Fitting a three-helix minibinder to a DUF4406 protein

A protein surface that mixes aromatic rings with charged side chains asks two things of a binder. The rings need close-fitting nonpolar cover, while the charges need either an opposite charge or continued access to water. That is the problem posed by this site on a DUF4406 domain-containing protein from an uncultured Bacteroides species.

The target sequence: MKVFISGPMKGYPNFNKEAFDQAEKELVQQGYTVFNPAWMDFSGEWTKQDKRAIDAAIMSRCDAVYQLPGWDGLENSGSRMEYAFAQEAGMIFLEKDADSFFFVVNKED

The starting binder, a 76-residue minibinder: SRKRLLKKLKQLKKKFEEMLEELENGENIEAIASYLAGDDDDDFDEGKSPEELKRRLRSQIRIVKQAIKEAEAEEQ

All structures and binding effects here are computed rather than measured, and they may be mistaken. A script chooses the edits, and each mutant is built on and compared with the current lead, the best design up to that point.

The first mutant combines M19I and V64I, and it underperforms the starting design in silico. Originally, Met19 in the binder's first helix rests on target Phe42, and Val64 in the third helix on target Phe35. Isoleucine keeps both positions nonpolar but adds branching at one and bulk at the other. Shape may be the trouble, though the mutant has no reliable pose to show it.

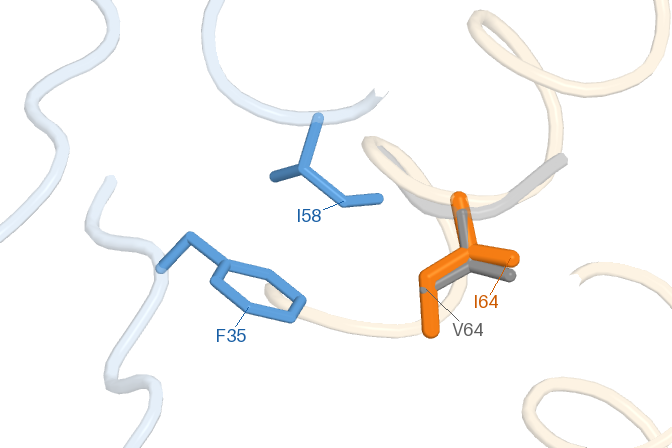
V64I beside target Phe35 and Ile58, with the old side chain in gray, the new one in orange and target residues in blue. Only one of the repeated predictions is pictured each time, with dashes for its possible hydrogen bonds; the text counts only contacts that most of the models share.

With K8N and Q60N, the binder is predicted to bind much more weakly. Lys8 lies along target Trp46 and Ile54, while Gln60 covers target Phe35 and Trp39 and hydrogen-bonds to the backbone of target Asn36. Asparagine shortens both side chains. Lost reach at either position could matter, but the mutant's placement is too uncertain to say.

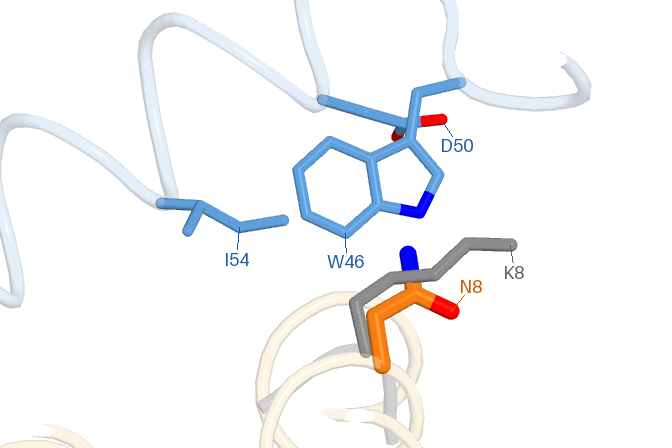
K8N, overlaid on the starting pose, with target Trp46, Asp50 and Ile54.

A37E paired with R56A comes out far behind in the prediction. Arg56, in the third helix, forms a salt bridge with target Glu24, which alanine cannot do. Ala37, in the second helix, only grazes target Lys17 and Asp21. Removing a positive charge and adding a negative one near these target acids is a plausible cause.

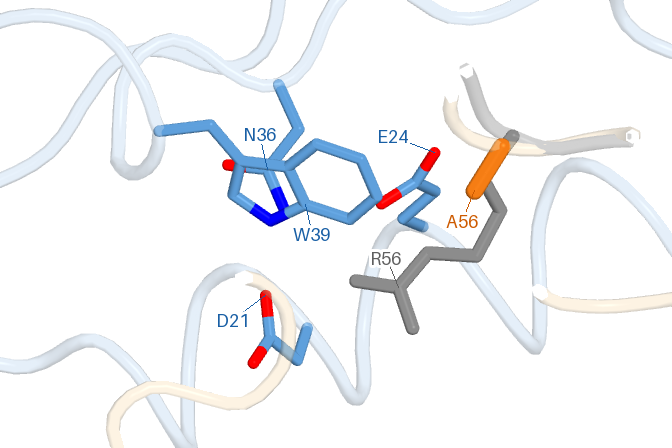
R56A, overlaid on the starting pose, with target Asp21, Glu24 and Trp39.

F16Y, S59A and Q60H together underperform badly in silico. Phe16 sits against target Trp39 and Phe42, where tyrosine would bring a hydroxyl into nonpolar surroundings. Alanine removes the hydroxyl of Ser59, which hydrogen-bonds to the backbone of target Val34, and histidine replaces the Gln60 amide with a ring. Without a dependable model of the complex, these effects cannot be separated.

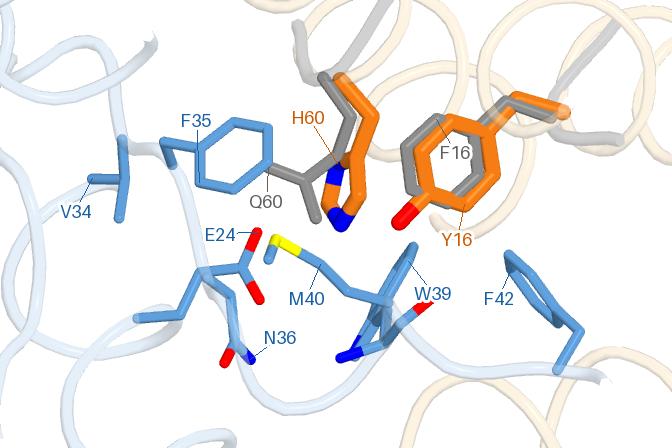
Q60H and F16Y, overlaid on the starting pose, with target Phe35, Asn36, Trp39 and Phe42.

The mutant carrying R4N and R56H is predicted to bind far more weakly. Arg4, near the start of the first helix, pairs with target Asp50, as Arg56 does with target Glu24. Asparagine is neutral and histidine mostly so, and both are shorter than arginine, so two salt bridges are probably lost at once.

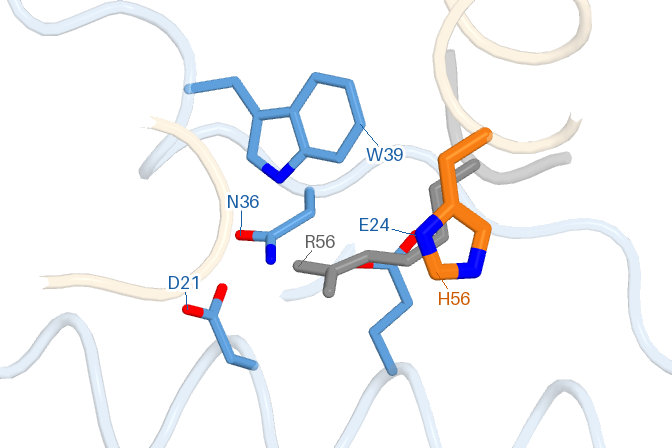
R56H near target Asp21, Glu24 and Trp39.

Combining L12I, Y35V and Q60Y puts the binder well behind in the prediction. Leu12 nestles against target Met40 and Phe42, Tyr35 also leans on target Phe42, and Gln60 ties into the target backbone. The edits introduce beta-branched residues, which helices tolerate less well, and a large ring at position 60. Any of them could upset the fit.

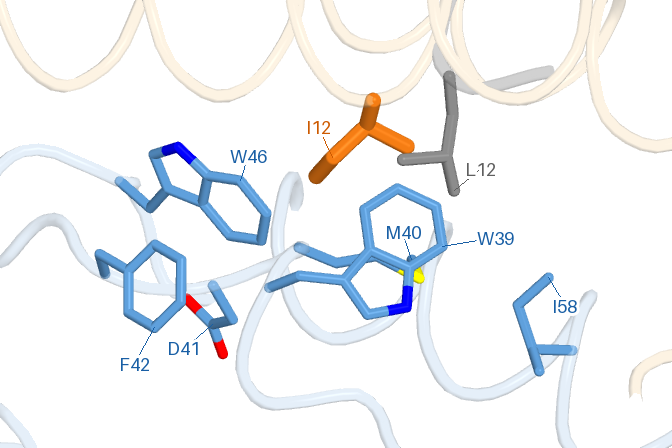
L12I among target Met40, Phe42 and Trp46.

R4K with E46R also underperforms by a wide margin in silico. Lysine keeps the charge that Arg4 offers target Asp50, although it lacks arginine's broad hydrogen-bonding head. Binder Glu46 sits in a loop with no lasting hold on the target. The known contacts do not explain so large a drop.

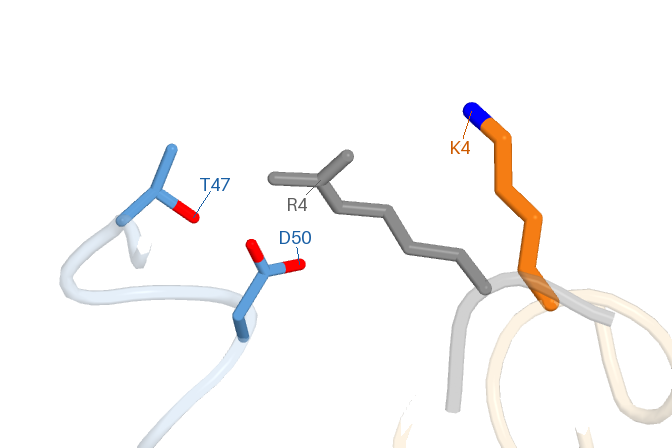
R4K next to target Thr47 and Asp50.

For K15D and A37S, predicted binding is much weaker. Lys15 lies against target Phe42, where its long carbon chain can cover the ring. Aspartate is short and negative, a poor match for an aromatic face. That seems a likelier culprit than a small serine at peripheral position 37, though neither is tested alone.

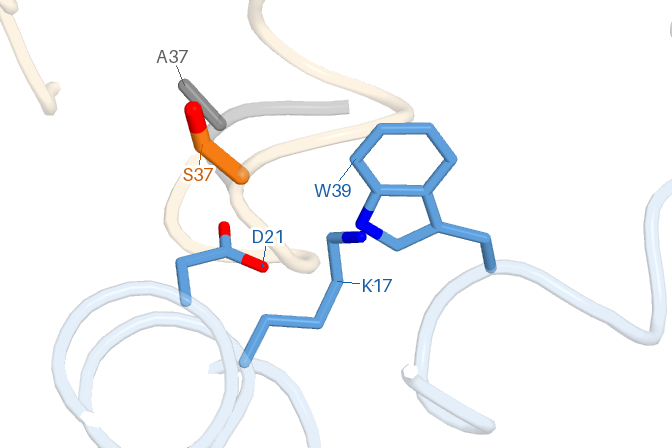
A37S, overlaid on the starting pose, with target Lys17, Asp21 and Trp39.

Q60H together with E70D outperforms the starting design in silico. His60 does what the glutamine did, covering target Phe35 and Trp39 and hydrogen-bonding to the backbone of target Asn36, and its flat ring may suit those aromatic neighbors better. Asp70 keeps the salt bridge to target Arg61 with a shorter side chain. Elsewhere, Phe16 and Met19 lose touch with target Phe42, and Ala67 with target Ile58, so the contacts alone do not explain the gain. It does suggest that histidine was not enough by itself to sink the earlier triple mutant. Both edits carry forward into the current lead.

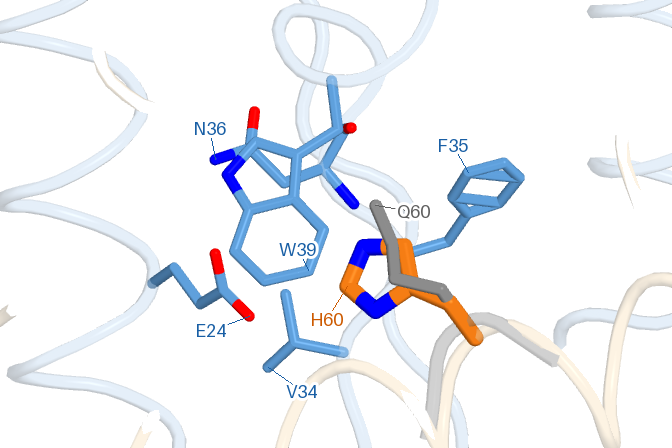
Q60H with target Phe35, Asn36 and Trp39.

Adding Y35F and Q66E leaves the binder about level with the current lead in the prediction. Phenylalanine rests on target Phe42 just as tyrosine did, so the hydroxyl looks dispensable. In the third helix, Glu66 trades a hydrogen bond to target Lys2 for salt bridges with both Lys2 and Arg61. The better charge pairing brings no net advantage in this combination, and neither edit is kept.

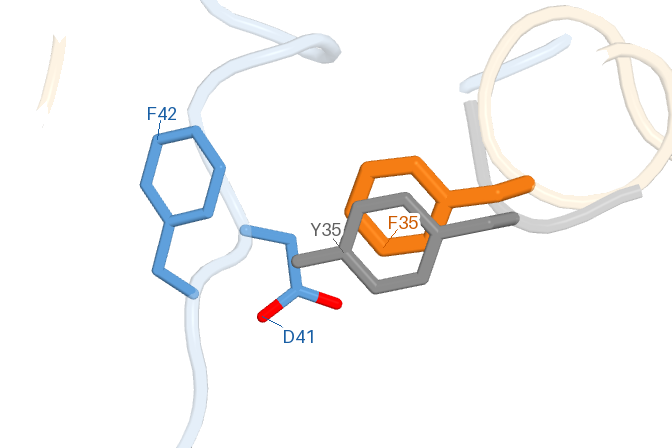
Y35F beside target Asp41 and Phe42.

A mutant with L9V and R55K is predicted to bind much more weakly. Leu9 reaches from the first helix to target Ile54, while Arg55 merely brushes target Val28. The shorter valine might leave a gap or loosen the helix, but no trustworthy pose emerges to check this.

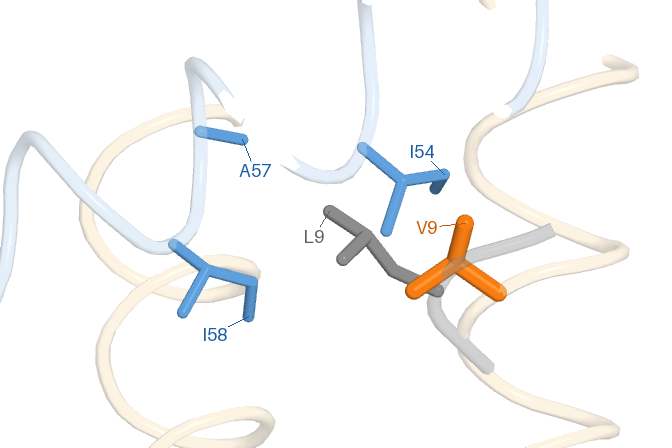
L9V, overlaid on the current lead's pose, with target Ile54, Ala57 and Ile58.

L5W, L12F and L36Q come out far behind in the prediction. All three leucines touch nonpolar parts of the target: Leu5 meets Ala53, Ile54 and Ala57, Leu12 meets Met40, Phe42 and Trp46, and Leu36 meets Trp39. The larger rings may crowd their sites, while glutamine puts a polar amide where a hydrocarbon covered the tryptophan.

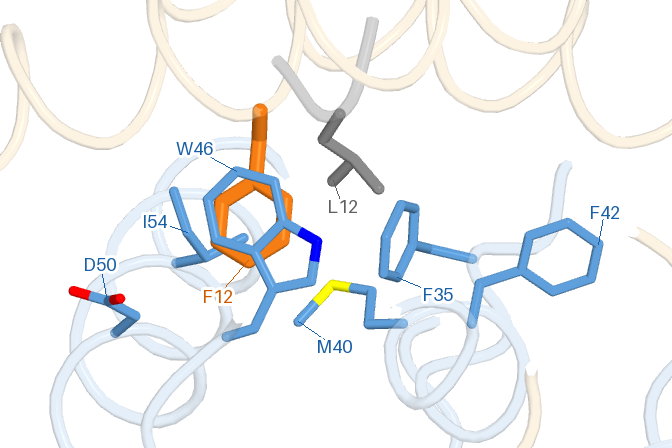
L12F among target Met40, Phe42 and Trp46.

The R56L and Q66M mutant heavily underperforms in silico. In the current lead, Arg56 bridges target Asp21 and Glu24 and lies against target Trp39, while Gln66 hydrogen-bonds to target Lys2. Nonpolar replacements could still pack, but they would leave those target charges without their partners.

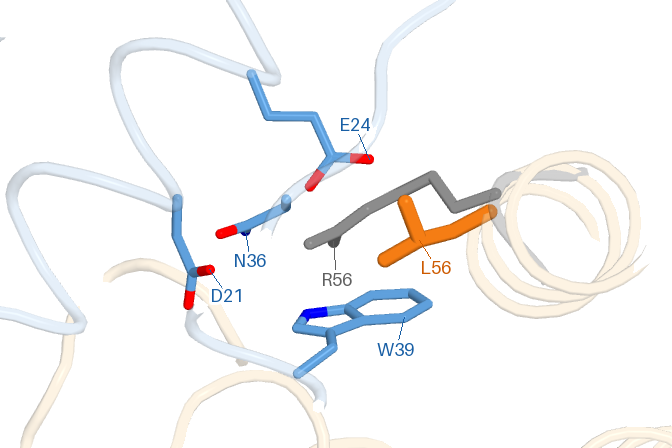
R56L, overlaid on the current lead's pose, with target Asp21, Glu24 and Trp39.

Q11V plus S59L is predicted to bind far more weakly. Gln11 only skims target Trp46, and Ser59 now has just a glancing contact with target Thr33 and Val34. Such light contacts say little about the loss, although leucine may be too large for the space beside that target strand.

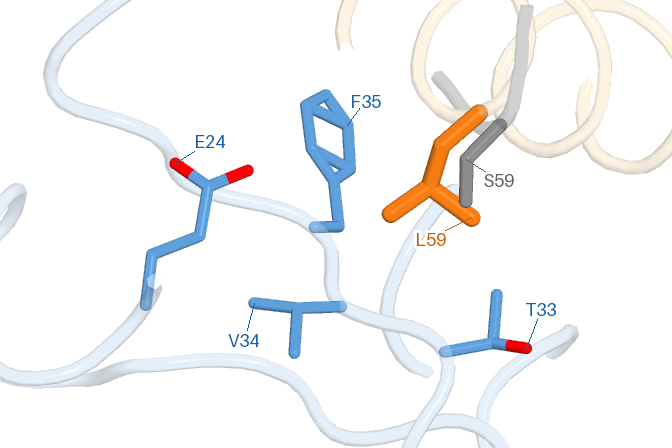
S59L, overlaid on the current lead's pose, with target Thr33, Val34 and Phe35.

K8N, D39Y and Q66E jointly come out ahead in the prediction. Asn8 keeps the packing against target Trp46 and Ile54 and adds a hydrogen bond to Trp46. Glu66 forms a salt bridge with target Lys2 and still lies against target Arg61. In a binder loop, Tyr39 just reaches target Lys25, where the aspartate had no stable contact. Val64 also picks up target Ile58. No single edit can claim the gain, but Asn8 is evidently acceptable here, which points toward Q60N in the earlier pairing. All three edits join the current lead.

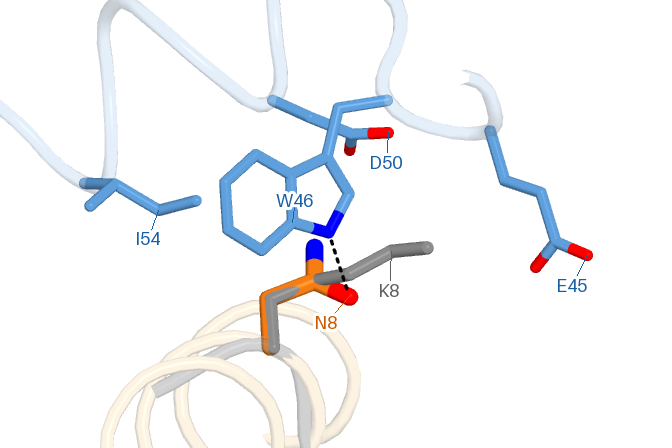
K8N with target Glu45, Trp46 and Ile54.

L12F combined with R56W underperforms the current lead substantially in silico. Phenylalanine enlarges the side chain that fits among target Met40, Phe42 and Trp46. Tryptophan could lie against target Trp39 but cannot replace the salt bridge from Arg56 to target Glu24. Both positions have figured in earlier losses, and either could be responsible.

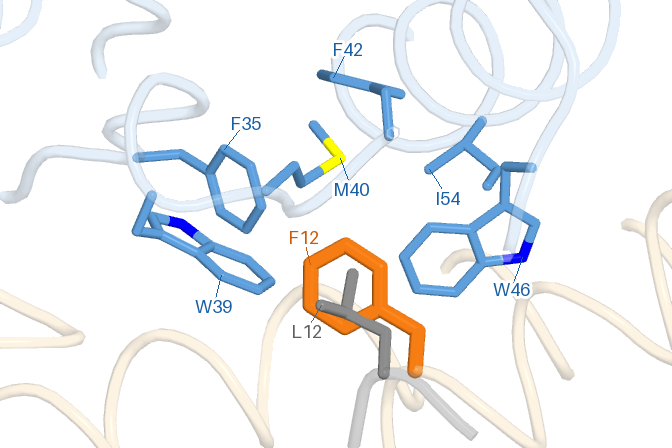
L12F with target Met40, Phe42 and Trp46.

Predicted binding is much weaker with K15E and S59H. Position 15 again presents an acid to target Phe42, this time a longer one, so charge may matter as well as length. Histidine also adds bulk where Ser59 skirts target Thr33. With no well-defined pose, both explanations remain open.

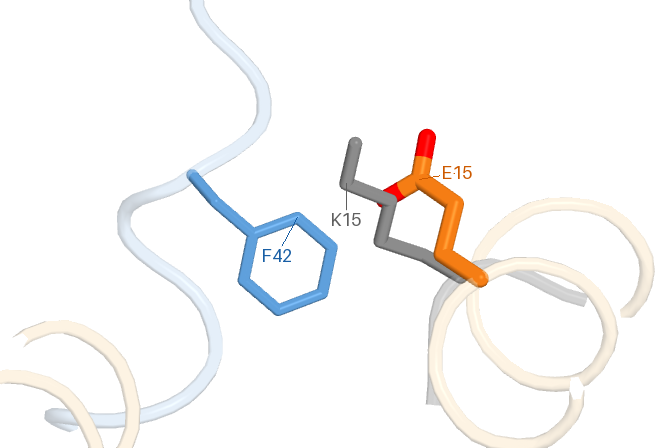
K15E, overlaid on the current lead's pose, beside target Phe42.

L57K and E66M leave the binder far behind in the prediction. Leu57, in the third helix, helps cover target Trp39, and lysine would push a charge into that nonpolar contact. Methionine gives up the salt bridge between Glu66 and target Lys2. Each edit appears to mismatch its surroundings.

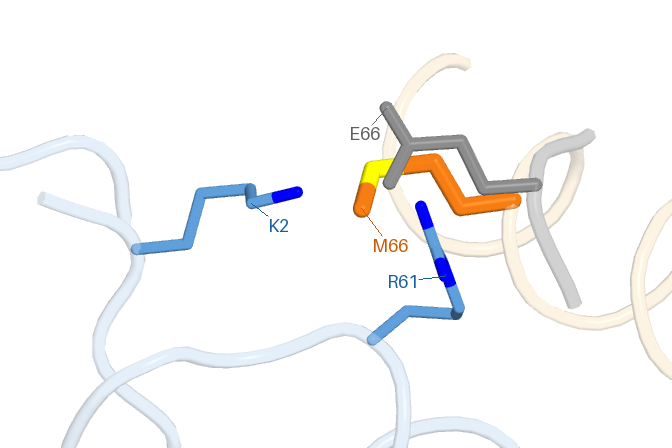
E66M, overlaid on the current lead's pose, with target Lys2 and Arg61.

With A37T and S59A, the binder is predicted to bind more tightly. Thr37 packs against target Asp21, which the smaller alanine hardly reached, and Ala59 stays in light contact with target Thr33. Nearby, the Gly38 backbone gains a hydrogen bond to target Asn14, Tyr39 settles on target Glu18, and Arg56 regains its salt bridge to target Asp21, while the Leu36 backbone loses its bond to target Lys17. The end of the second helix seems to reseat favorably, though neither edit is isolated. Both are kept.

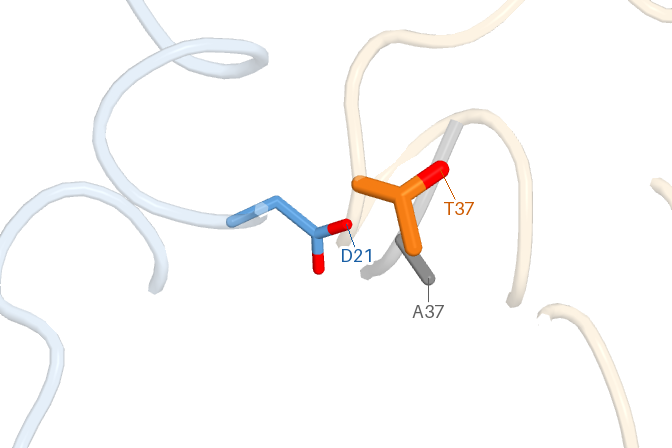
A37T beside target Asp21.

That mutant is the best design overall. It carries K8N, A37T, D39Y, S59A, Q60H, Q66E and E70D, has a confidently modelled interface, and far outperforms the starting design in silico.

Its sequence: SRKRLLKNLKQLKKKFEEMLEELENGENIEAIASYLTGYDDDDFDEGKSPEELKRRLRAHIRIVKEAIKDAEAEEQ

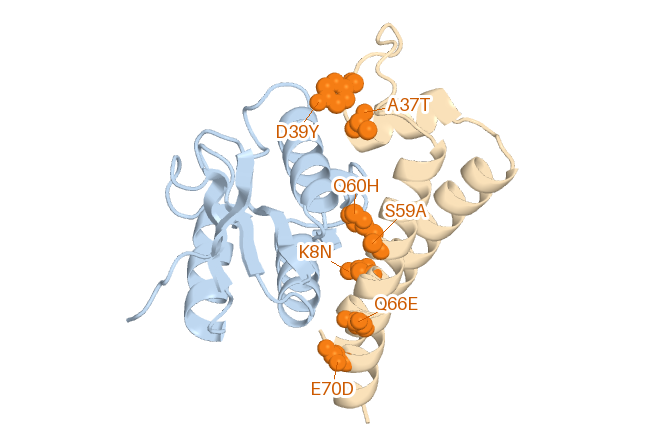
The whole final complex, with the target in pale blue, the binder in pale orange and the side chains that differ from the start as orange spheres.

The predictions favor a binder that covers this target's nonpolar patches with side chains of the right size. Phe16, Leu36, Leu57 and His60 surround target Trp39, with Phe16, His60 and Ile63 covering target Phe35. Position 60 does well with a compact ring that also hydrogen-bonds to the target backbone. Leucines at 5 and 12 fit against target Ile54 and the Met40, Phe42 and Trp46 cluster, Lys15 lies on target Phe42, and the amides of Asn8 and Gln11 hydrogen-bond to target Trp46.

Around those patches, the models favor matched charges: arginine at 4 for target Asp50, arginine at 56 for target Asp21 and Glu24, and acids at 66 and 70 for target Lys2 and Arg61. A small residue suits position 59, and threonine fits at 37.

Because edits always come in groups, the warnings are tentative. The predictions argue against replacing Arg56, Arg4 or Leu12, and against an acid at 15, bulk at 59, methionine at 66, or polar substitutes for the leucines on target Trp39.